The target is Holliday junction branch migration complex subunit RuvA from Anoxybacillus flavithermus.

Target sequence: MIEFIRGYVDYVCPEYVVIENNGVGYQIFTPNPFSFQMNKQQQIVVYTYQYVREDVLALYGFHTRQERMLFAKLLQVSGIGPKGALAILAAGQLEQLVEAIEAENDQFLCKFPGVGKKTARQMILDLKGKLQAIVPDAFPNLFTEPLEETNALSEAIEALKALGYADKEIQKVVPMLRQERLSTEGYIKLALQKLLK

Starting minibinder sequence: SLSPSEEAALREFEKLLNMFLRIFMTIQELFREMREAAGGDEEELEEVERQYRAMMKRLLRAYLRFLRRFPRFQNAAARALLRDIRRALQ

Backbone model:
Amino acid sequence: MIEFIRGYVDYVCPEYVVIENNGVGYQIFTPNPFSFQMNKQQQIVVYTYQYVREDVLALYGFHTRQERMLFAKLLQVSGIGPKGALAILAAGQLEQLVEAIEAENDQFLCKFPGVGKKTARQMILDLKGKLQAIVPDAFPNLFTEPLEETNALSEAIEALKALGYADKEIQKVVPMLRQERLSTEGYIKLALQKLLK
Amino acid sequence: SLSPSEEAALREFEKLLNMFLRIFMTIQELFREMREAAGGDEEELEEVERQYRAMMKRLLRAYLRFLRRFPRFQNAAARALLRDIRRALQ
Repeated sequence: MIEFIRGYVDYVCPEYVVIENNGVGYQIFTPNPFSFQMNKQQQIVVYTYQYVREDVLALYGFHTRQERMLFAKLLQVSGIGPKGALAILAAGQLEQLVEAIEAENDQFLCKFPGVGKKTARQMILDLKGKLQAIVPDAFPNLFTEPLEETNALSEAIEALKALGYADKEIQKVVPMLRQERLSTEGYIKLALQKLLK
Repeated sequence: SLSPSEEAALREFEKLLNMFLRIFMTIQELFREMREAAGGDEEELEEVERQYRAMMKRLLRAYLRFLRRFPRFQNAAARALLRDIRRALQ
């Protein structure tokens, strides 16, 4: 089976990257195709997963073997197909994903795209205790610094602005929000309740 | 070998994408609670669903504006969230 492909980045689009090896261009689906754009002039190694079904032949690809292993584990979950697994990996926070599965934190798992309560519970059922080979430091992650708890209200205000609420509307609810100690999501929820009127 | 400005843009894309994921999840939880509070009251449930559709349309409009700002950084998560928002409006 194809373990990896070493070659040059030939083409990048939102869904896949093409890696050229010895005159052959391999189409490889990956969570973040533009992560490969930095290597168009140097050979890179992409660790592949061959997905073969009766009428489907596709290569999925990753920067590390551990990412590929997590992809393969996610495919074992009923309700998660290849596109769903790519979306989960592309959302980031993969150390926290593994921790949430082991801690049975289905609420956190629901924050991933395409993951509802049923899928979150299935992930825990199918994967808990089976991710020990995946070490937290093995992901090519860009851990952002932990968000400060004191910034939860400012994050909520930014979310309201992104939704298109005017500053005047937001200012009407801010004094009430300041009376509470909530998570970012808690502040967003409370603000939206008030803005719905 | 992204330039510093491209790295800053990618970081902003990732920050905003995560913000929209949180917004979507928060809206889903809020309206689940509102539906539960309405119970079997069909008129109240109709008003809750009207408010939900209006909120999801606001989210979709905002999200499409965001995606247009960053056409080259879209990834599998961004596409999945767009599908989830559109599915919620059907």

Every structure and outcome here comes from computational prediction of the binding interface, not from measurement.

## Candidate 1

In the binder, Leu2 grazes the target's Met38, and Ile23 on helix 1 rests against its Ala159 and Leu163. Does Leu2Lys/Ile23Val weaken or strengthen the grip?

Result: Neither; the predicted grip is essentially unchanged, so the starting sequence remains the working design. Lys2 settles against Met38, while the shorter Val23 keeps only Leu163. A small gain may offset a small loss.

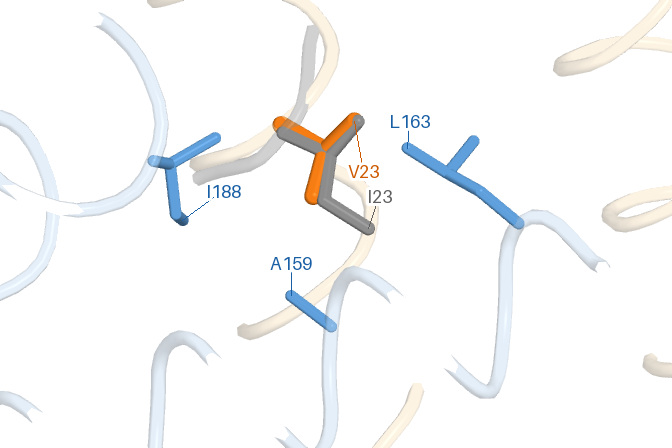
Ile23Val beside target Ala159, Leu163 and Ile188, with the old side chain gray, the new one orange and target residues blue. Here and below, any dashes link polar atoms that lie close in one sampled model; some don't hold up in repeat predictions, and the text doesn't count them.

## Candidate 2

Ile23Met/Arg58Ile/Ala77Tyr alters all three binder helices. Ile23 touches target Ala159 and Leu163, Arg58 lies against target Leu163 and Tyr165 and hydrogen-bonds to the Leu163 backbone, and Ala77 meets target Ala90 and Ala91. Does binding improve?

Result: No, predicted binding declines. Met23 keeps its partners and Tyr77 adds target Pro113, but binder Ala80 loses that proline, and Ile58 gives up Tyr165 and the hydrogen bond. Crowding by tyrosine or loss of the arginine could be responsible.

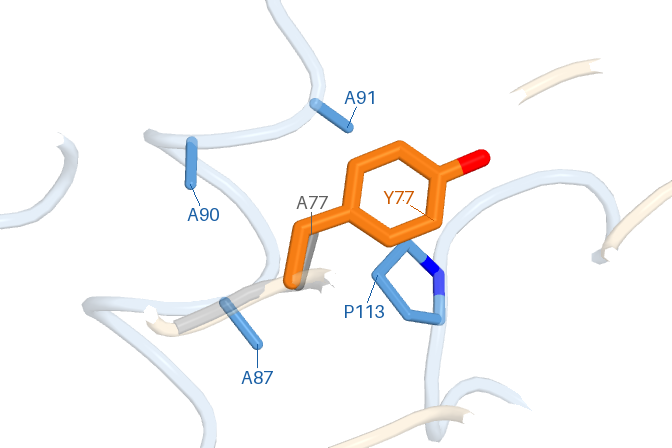
Ala77Tyr with target Ala87, Ala90, Ala91 and Pro113.

## Candidate 3

Binder Ser1 brushes target Met38, and Ala80 on helix 3 touches target Pro113. Claim: Ser1Leu/Ala80Tyr makes a better binder. Agree or disagree?

Result: Disagree; it is predicted to be about equal. Leu1 stays peripheral, while Tyr80 spreads across target Lys83, Gly84, Ala87, Pro113 and Gly114. There seems to be room for a ring, but the extra contact brings no clear benefit.

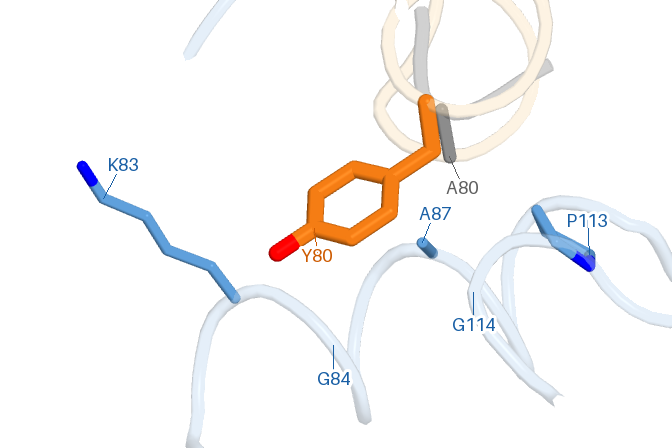
Ala80Tyr with target Lys83, Gly84, Ala87, Pro113 and Gly114.

## Candidate 4

On helix 1, binder Glu14 has no steady partner and Lys15 forms a salt bridge with target Glu158. On helix 2, Ala62 touches target Leu163. What's the verdict on Glu14Gln/Lys15His/Ala62Gln?

Result: Favorable, with stronger predicted binding, and this becomes the working design. Gln14 reaches target Phe143, His15 hydrogen-bonds to target Glu145 and Glu158, and Gln62 adds target Ala162 and Gly164. A neutral amide may suit the aromatic neighbor better than a carboxylate does, though any of the three mutations could carry the gain.

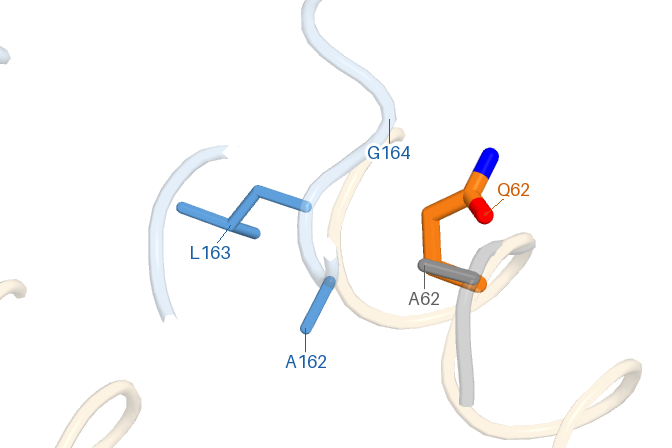
Ala62Gln with target Ala162, Leu163 and Gly164.

## Candidate 5

Binder Gln14 now leans on target Phe143, while Glu47 on helix 2 makes no lasting target contact. Does the design bind better with Gln14Ala/Glu47Arg?

Result: No, the prediction is worse. Ala14 still touches Phe143, Arg47 finds no partner, and binder Leu2 loses target Gln37. Alanine probably covers less of the ring, although the charge reversal at 47 might also matter.

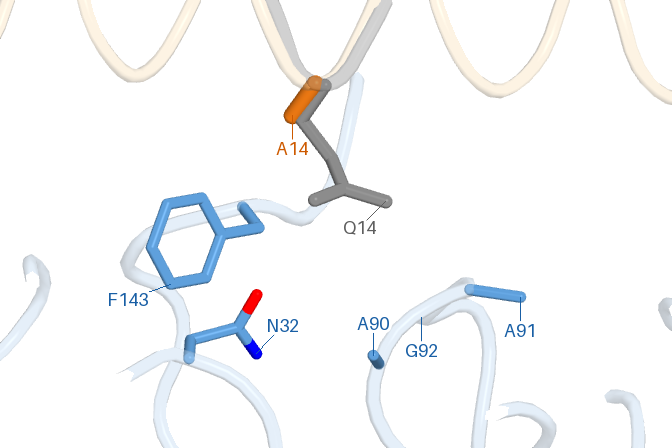
Gln14Ala with target Asn32, Ala90, Ala91, Gly92 and Phe143.

## Candidate 6

Binder Ser3 has no stable partner, Met55 on helix 2 nestles against target Leu192 and Leu196, and Arg58 holds target Leu163 and Tyr165. Should we expect Ser3Thr/Met55Asp/Arg58Leu to bind less well?

Result: Yes, weaker binding is expected. Thr3 remains unengaged, Asp55 loses Leu192, and Leu58 cannot make arginine's hydrogen bond. Binder Phe31 and Met34 also leave Leu196, suggesting that the new charge disrupts a hydrophobic cluster.

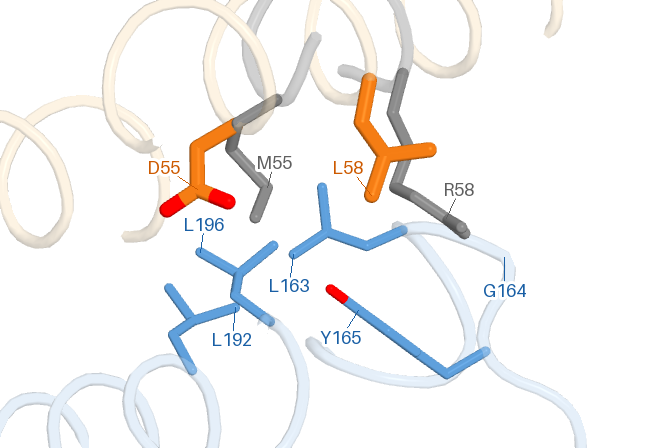
Arg58Leu and Met55Asp with target Leu163, Tyr165, Leu192 and Leu196.

## Candidate 7

Binder Arg22 on helix 1 forms salt bridges with target Glu155 and Glu185 but sits near the target's positive Lys111. Gln62 covers target Ala162 through Gly164, and Ala77 meets target Ala87, Ala90 and Ala91. Does Arg22Val/Gln62Lys/Ala77Gly loosen or tighten the grip?

Result: Neither; the modelled grip hardly changes. Val22 and Gly77 only skim the target, and Lys62 keeps just Leu163. Relief of the repulsion from Lys111 may compensate for these losses.

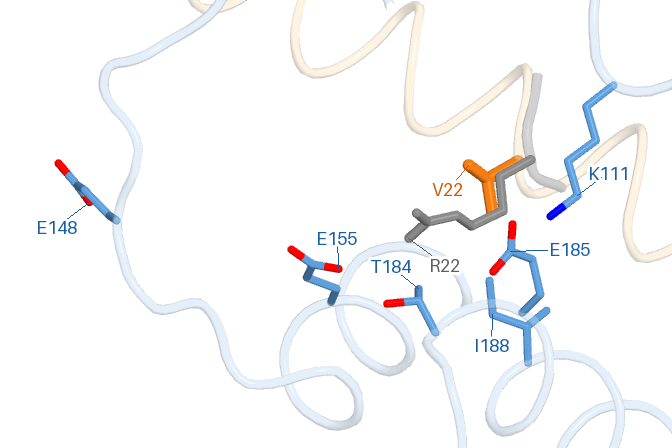
Arg22Val with target Lys111, Glu155, Glu185 and Ile188.

## Candidate 8

Binder Glu33 on helix 1 pairs with target Lys189, while Arg58 contacts target Tyr165 and bonds to the Leu163 backbone. Does Glu33Asp/Arg58Ile improve on the working design?

Result: No, computed binding is on a par. Asp33 preserves the salt bridge, but Ile58 scarcely reaches Leu163, and binder Gln62 loses target Gly164. The contacts don't explain this tolerance, but Arg58 appears dispensable here.

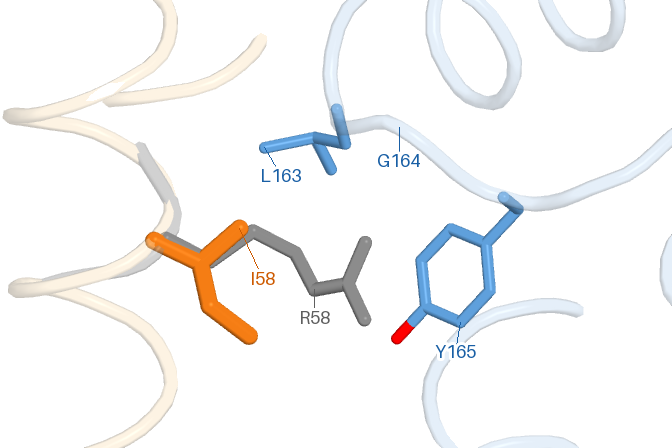
Arg58Ile with target Leu163, Gly164 and Tyr165.

## Candidate 9

Binder Thr26 on helix 1 sits against target Ile188 and Lys189, and Ala80 touches only target Pro113. Claim: Thr26Val/Ala80Gln beats the working design. Agree or disagree?

Result: Agree, it is predicted to bind better, and both mutations carry forward. Val26 adds target Glu185, and Gln80 adds target Ala87 and Gly114. Trading a hydroxyl for a methyl plausibly suits the greasy Ile188, while glutamine offers reach. Neither mutation is tested alone.

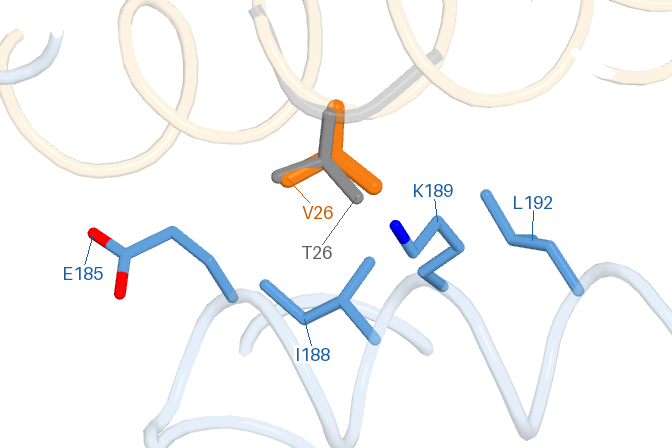
Thr26Val with target Glu185, Ile188, Lys189 and Leu192.

## Candidate 10

Binder Ile23 covers target Ala159 and Leu163. Binder Arg58 and Asp84 hydrogen-bond to the target backbone, the former at Leu163 and Gly164, the latter at Gly114. What's the verdict on Ile23Lys/Arg58His/Asp84Asn?

Result: Unfavorable, with far weaker predicted binding. The binder can no longer be placed reliably, so its new contacts are unknown. Burying lysine's charge against a hydrophobic patch is a likely cause, though the other mutations may contribute.

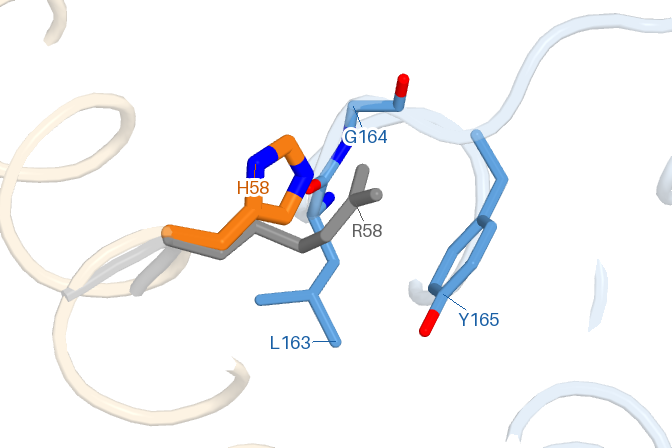
Arg58His, with the variant laid onto the earlier design's pose, beside target Leu163, Gly164 and Tyr165.

## Candidate 11

Binder Met19 on helix 1 touches target Glu158 and Ala159. Arg22 bridges to target Glu155 and Glu185 while lying along Thr184 and Ile188, and loop residue Gln74 grazes target Pro14. Is binding better with Met19Ile/Arg22Met/Gln74Glu?

Result: Yes, the prediction is better, and this becomes the working design. Ile19 and Glu74 keep the same neighbors, and Met22 retains the packing without the salt bridges. A neutral chain may fit better between Ile188 and the target's Lys111.

Changes elsewhere could matter too. Binder Leu2 and Glu7 gain hydrogen bonds to the target backbone at Gln37 and Asn39, while binder Asn75 loses its bond to target Asn32.

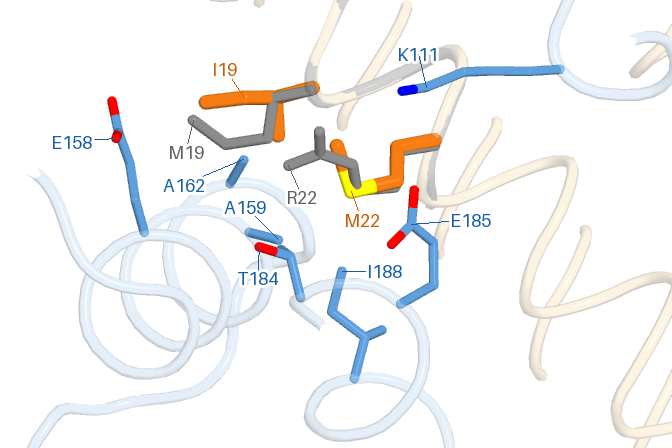
Arg22Met and Met19Ile with target Lys111, Glu158, Ala159, Thr184, Glu185 and Ile188.

## Candidate 12

Binder Gln14 touches target Phe143 and now bonds to the target backbone at Ala90. Met22 lies along target Thr184, Glu185 and Ile188, and Glu74 brushes target Pro14. Would you anticipate weaker binding from Gln14Glu/Met22Arg/Glu74Gln?

Result: Yes, much weaker binding is predicted. Glu14 loses both partners, Arg22 regains its salt bridges but leaves Ile188, and Gln74 stays marginal. The hydrogen bonds from binder Leu2 and Glu7 also vanish. Glutamate cannot donate a hydrogen bond as glutamine does, which may explain part of the drop.

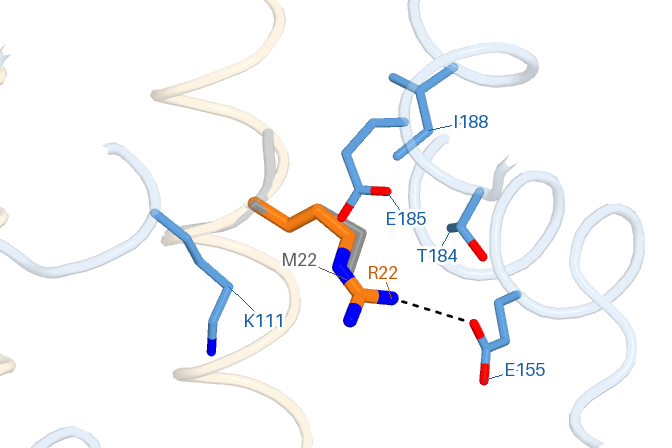
Met22Arg with target Lys111, Glu155, Thr184, Glu185 and Ile188.

## Candidate 13

Binder Glu7 engages target Met38 and Asn39, Leu59 on helix 2 meets target Leu163, and Ala76 on helix 3 touches target Leu86 and Ala87. Does Glu7Tyr/Leu59Phe/Ala76Tyr weaken or strengthen the grip?

Result: Neither; it is predicted to hold about as well. Tyr76 adds target Glu15, Thr30 and Pro31, bonding to the Glu15 backbone, and Phe59 keeps Leu163. Tyr7 loses both of glutamate's partners, perhaps cancelling the gain.

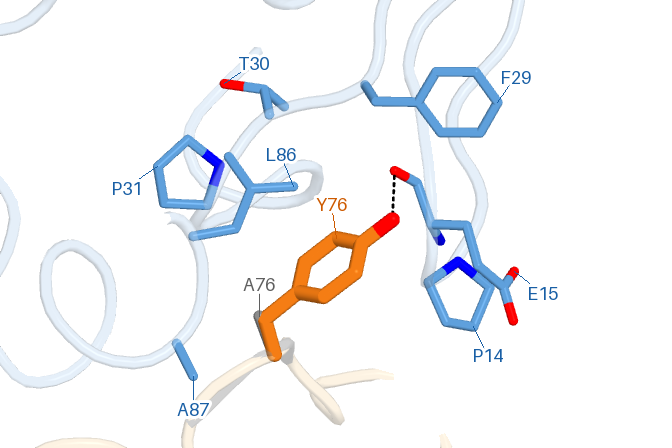
Ala76Tyr with target Glu15, Thr30, Pro31, Leu86 and Ala87.

## Candidate 14

Binder Ile23 rests on target Ala159 and Leu163, Leu30 on target Lys189 and Gln193, and loop residue Arg72 on target Phe34. Does Ile23Thr/Leu30Ala/Arg72His improve binding?

Result: No, computed binding declines sharply. Thr23 keeps only Leu163, while Ala30 and His72 barely reach the target. Similarly sized valine is tolerated at 23 in candidate 1, so threonine's polarity or the lost packing at 30 and 72 is the likelier cause.

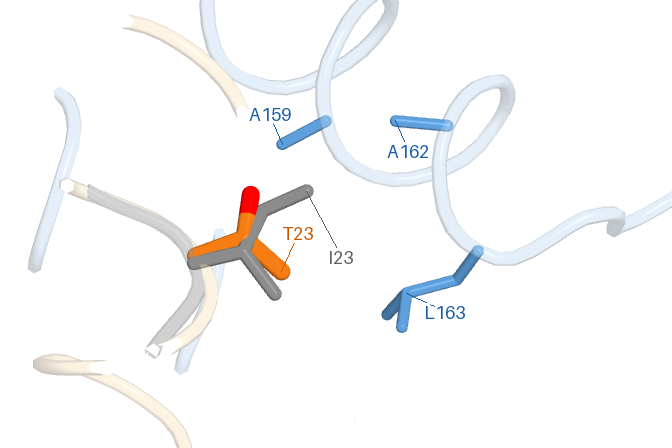
Ile23Thr with target Ala159, Ala162 and Leu163.

## Candidate 15

On helix 1, binder Leu10 tucks against target Phe34 and Met38, and Ile19 against target Glu158 and Ala159. Claim: Leu10Gln/Ile19Lys binds better. Agree or disagree?

Result: Disagree; it is modelled to bind worse. Lys19 gains a salt bridge with Glu158, but Gln10 moves to target Phe143, and binder Leu2 and Glu7 lose their hydrogen bonds. The new ion pair apparently cannot make up for a loosened N-terminal region.

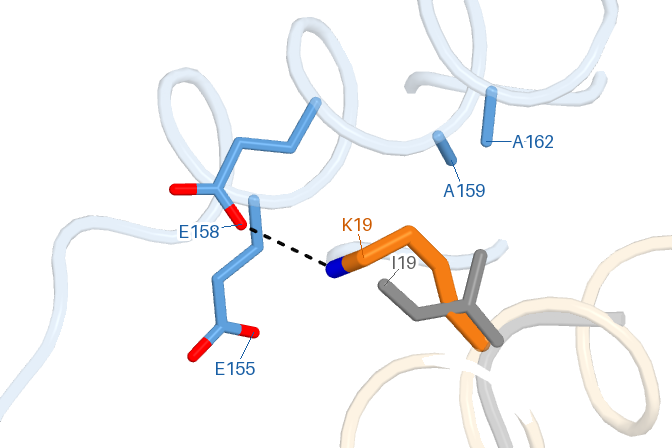
Ile19Lys with target Glu155, Glu158, Ala159 and Ala162.

## Candidate 16

Binder Gln51 skims target Leu196, Arg58 engages target Leu163 through Tyr165, and Ala77 fits against target Ala90 and Ala91. What's the verdict on Gln51Met/Arg58Met/Ala77Arg?

Result: Unfavorable, with weaker predicted binding. Met51 has no steady partner, Met58 keeps the packing without the hydrogen bonds, and Arg77 lands on target Met38 as the binder shifts position. Arginine may be too bulky for alanine's snug site.

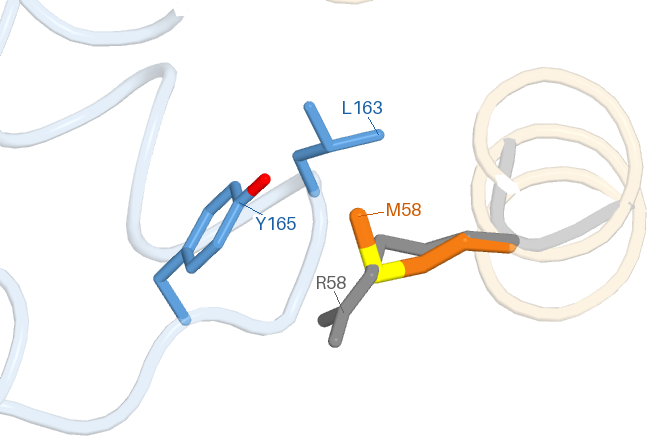
Arg58Met, with the old binder laid onto the new pose, beside target Leu163 and Tyr165.

## Candidate 17

Binder Glu7 holds target Met38 and Asn39, Met22 covers target Thr184, Glu185 and Ile188, and Leu59 touches target Leu163. Does the design bind better with Glu7Tyr/Met22Tyr/Leu59Lys?

Result: No, the prediction is far worse. Tyr7 loses the old contacts, Tyr22 reaches target Lys111 and bonds to the Glu185 backbone, and Lys59 abandons Leu163 for a hydrogen bond to target Tyr165. A charge beside that leucine is probably costly, though either tyrosine may share the blame.

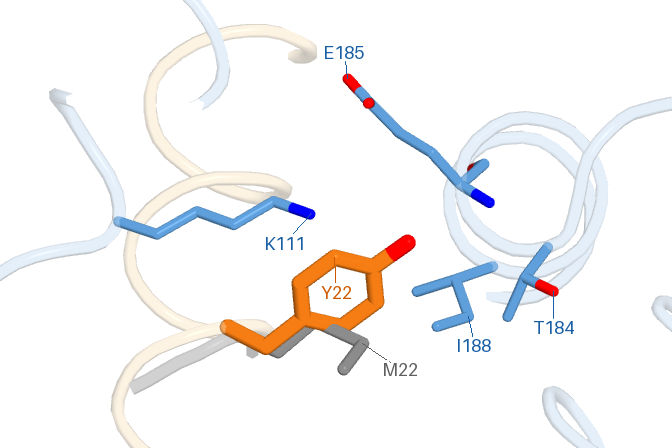
Met22Tyr with target Lys111, Thr184, Glu185 and Ile188.

## What this target wants

The best design is candidate 11, which carries Glu14Gln/Lys15His/Met19Ile/Arg22Met/Thr26Val/Ala62Gln/Gln74Glu/Ala80Gln and is predicted to bind far better than the start.

Final sequence: SLSPSEEAALREFQHLLNIFLMIFMVIQELFREMREAAGGDEEELEEVERQYRAMMKRLLRQYLRFLRRFPRFENAAARQLLRDIRRALQ

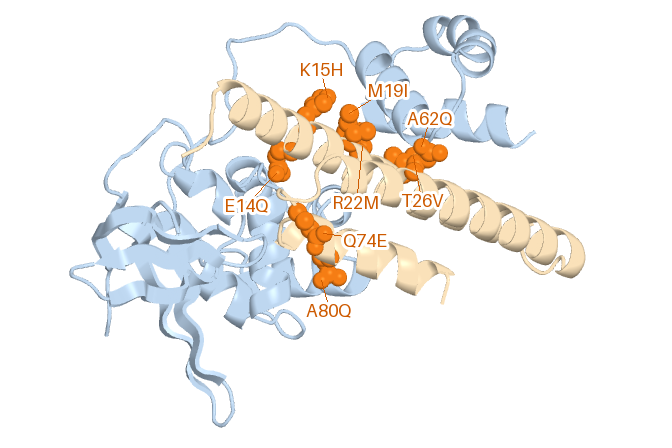
The final complex, with the target pale blue, the binder pale orange and side chains that differ from the start as orange spheres.

Because the mutations come in groups, the preferences at each position are inferences. The predictions favor a hydrophobic center: binder Ile19, Ile23 and Leu59 around target Ala159 and Leu163, binder Met22, Val26 and Leu30 along target Ile188 and Lys189, and binder Phe31, Met34 and Met55 around target Leu196. Binder Leu10 adds a separate foothold on target Phe34 and Met38.

Around that center, they favor polar side chains with well-placed partners. Binder Gln14, Glu7, Arg58 and Asp84 hydrogen-bond to the target backbone, though Arg58 is replaceable in one candidate. Binder His15 bonds to target Glu158, an acid at 33 pairs with target Lys189, and glutamines at 62 and 80 extend the packing.

The predictions argue against charges at binder positions 23, 55 and 59, glutamate or alanine at 14, bulky residues at 77, and giving up the leucines at 10 and 30. An added salt bridge is no guarantee: at 19 and 22, the favored design uses neutral, hydrophobic side chains even with target glutamates within reach.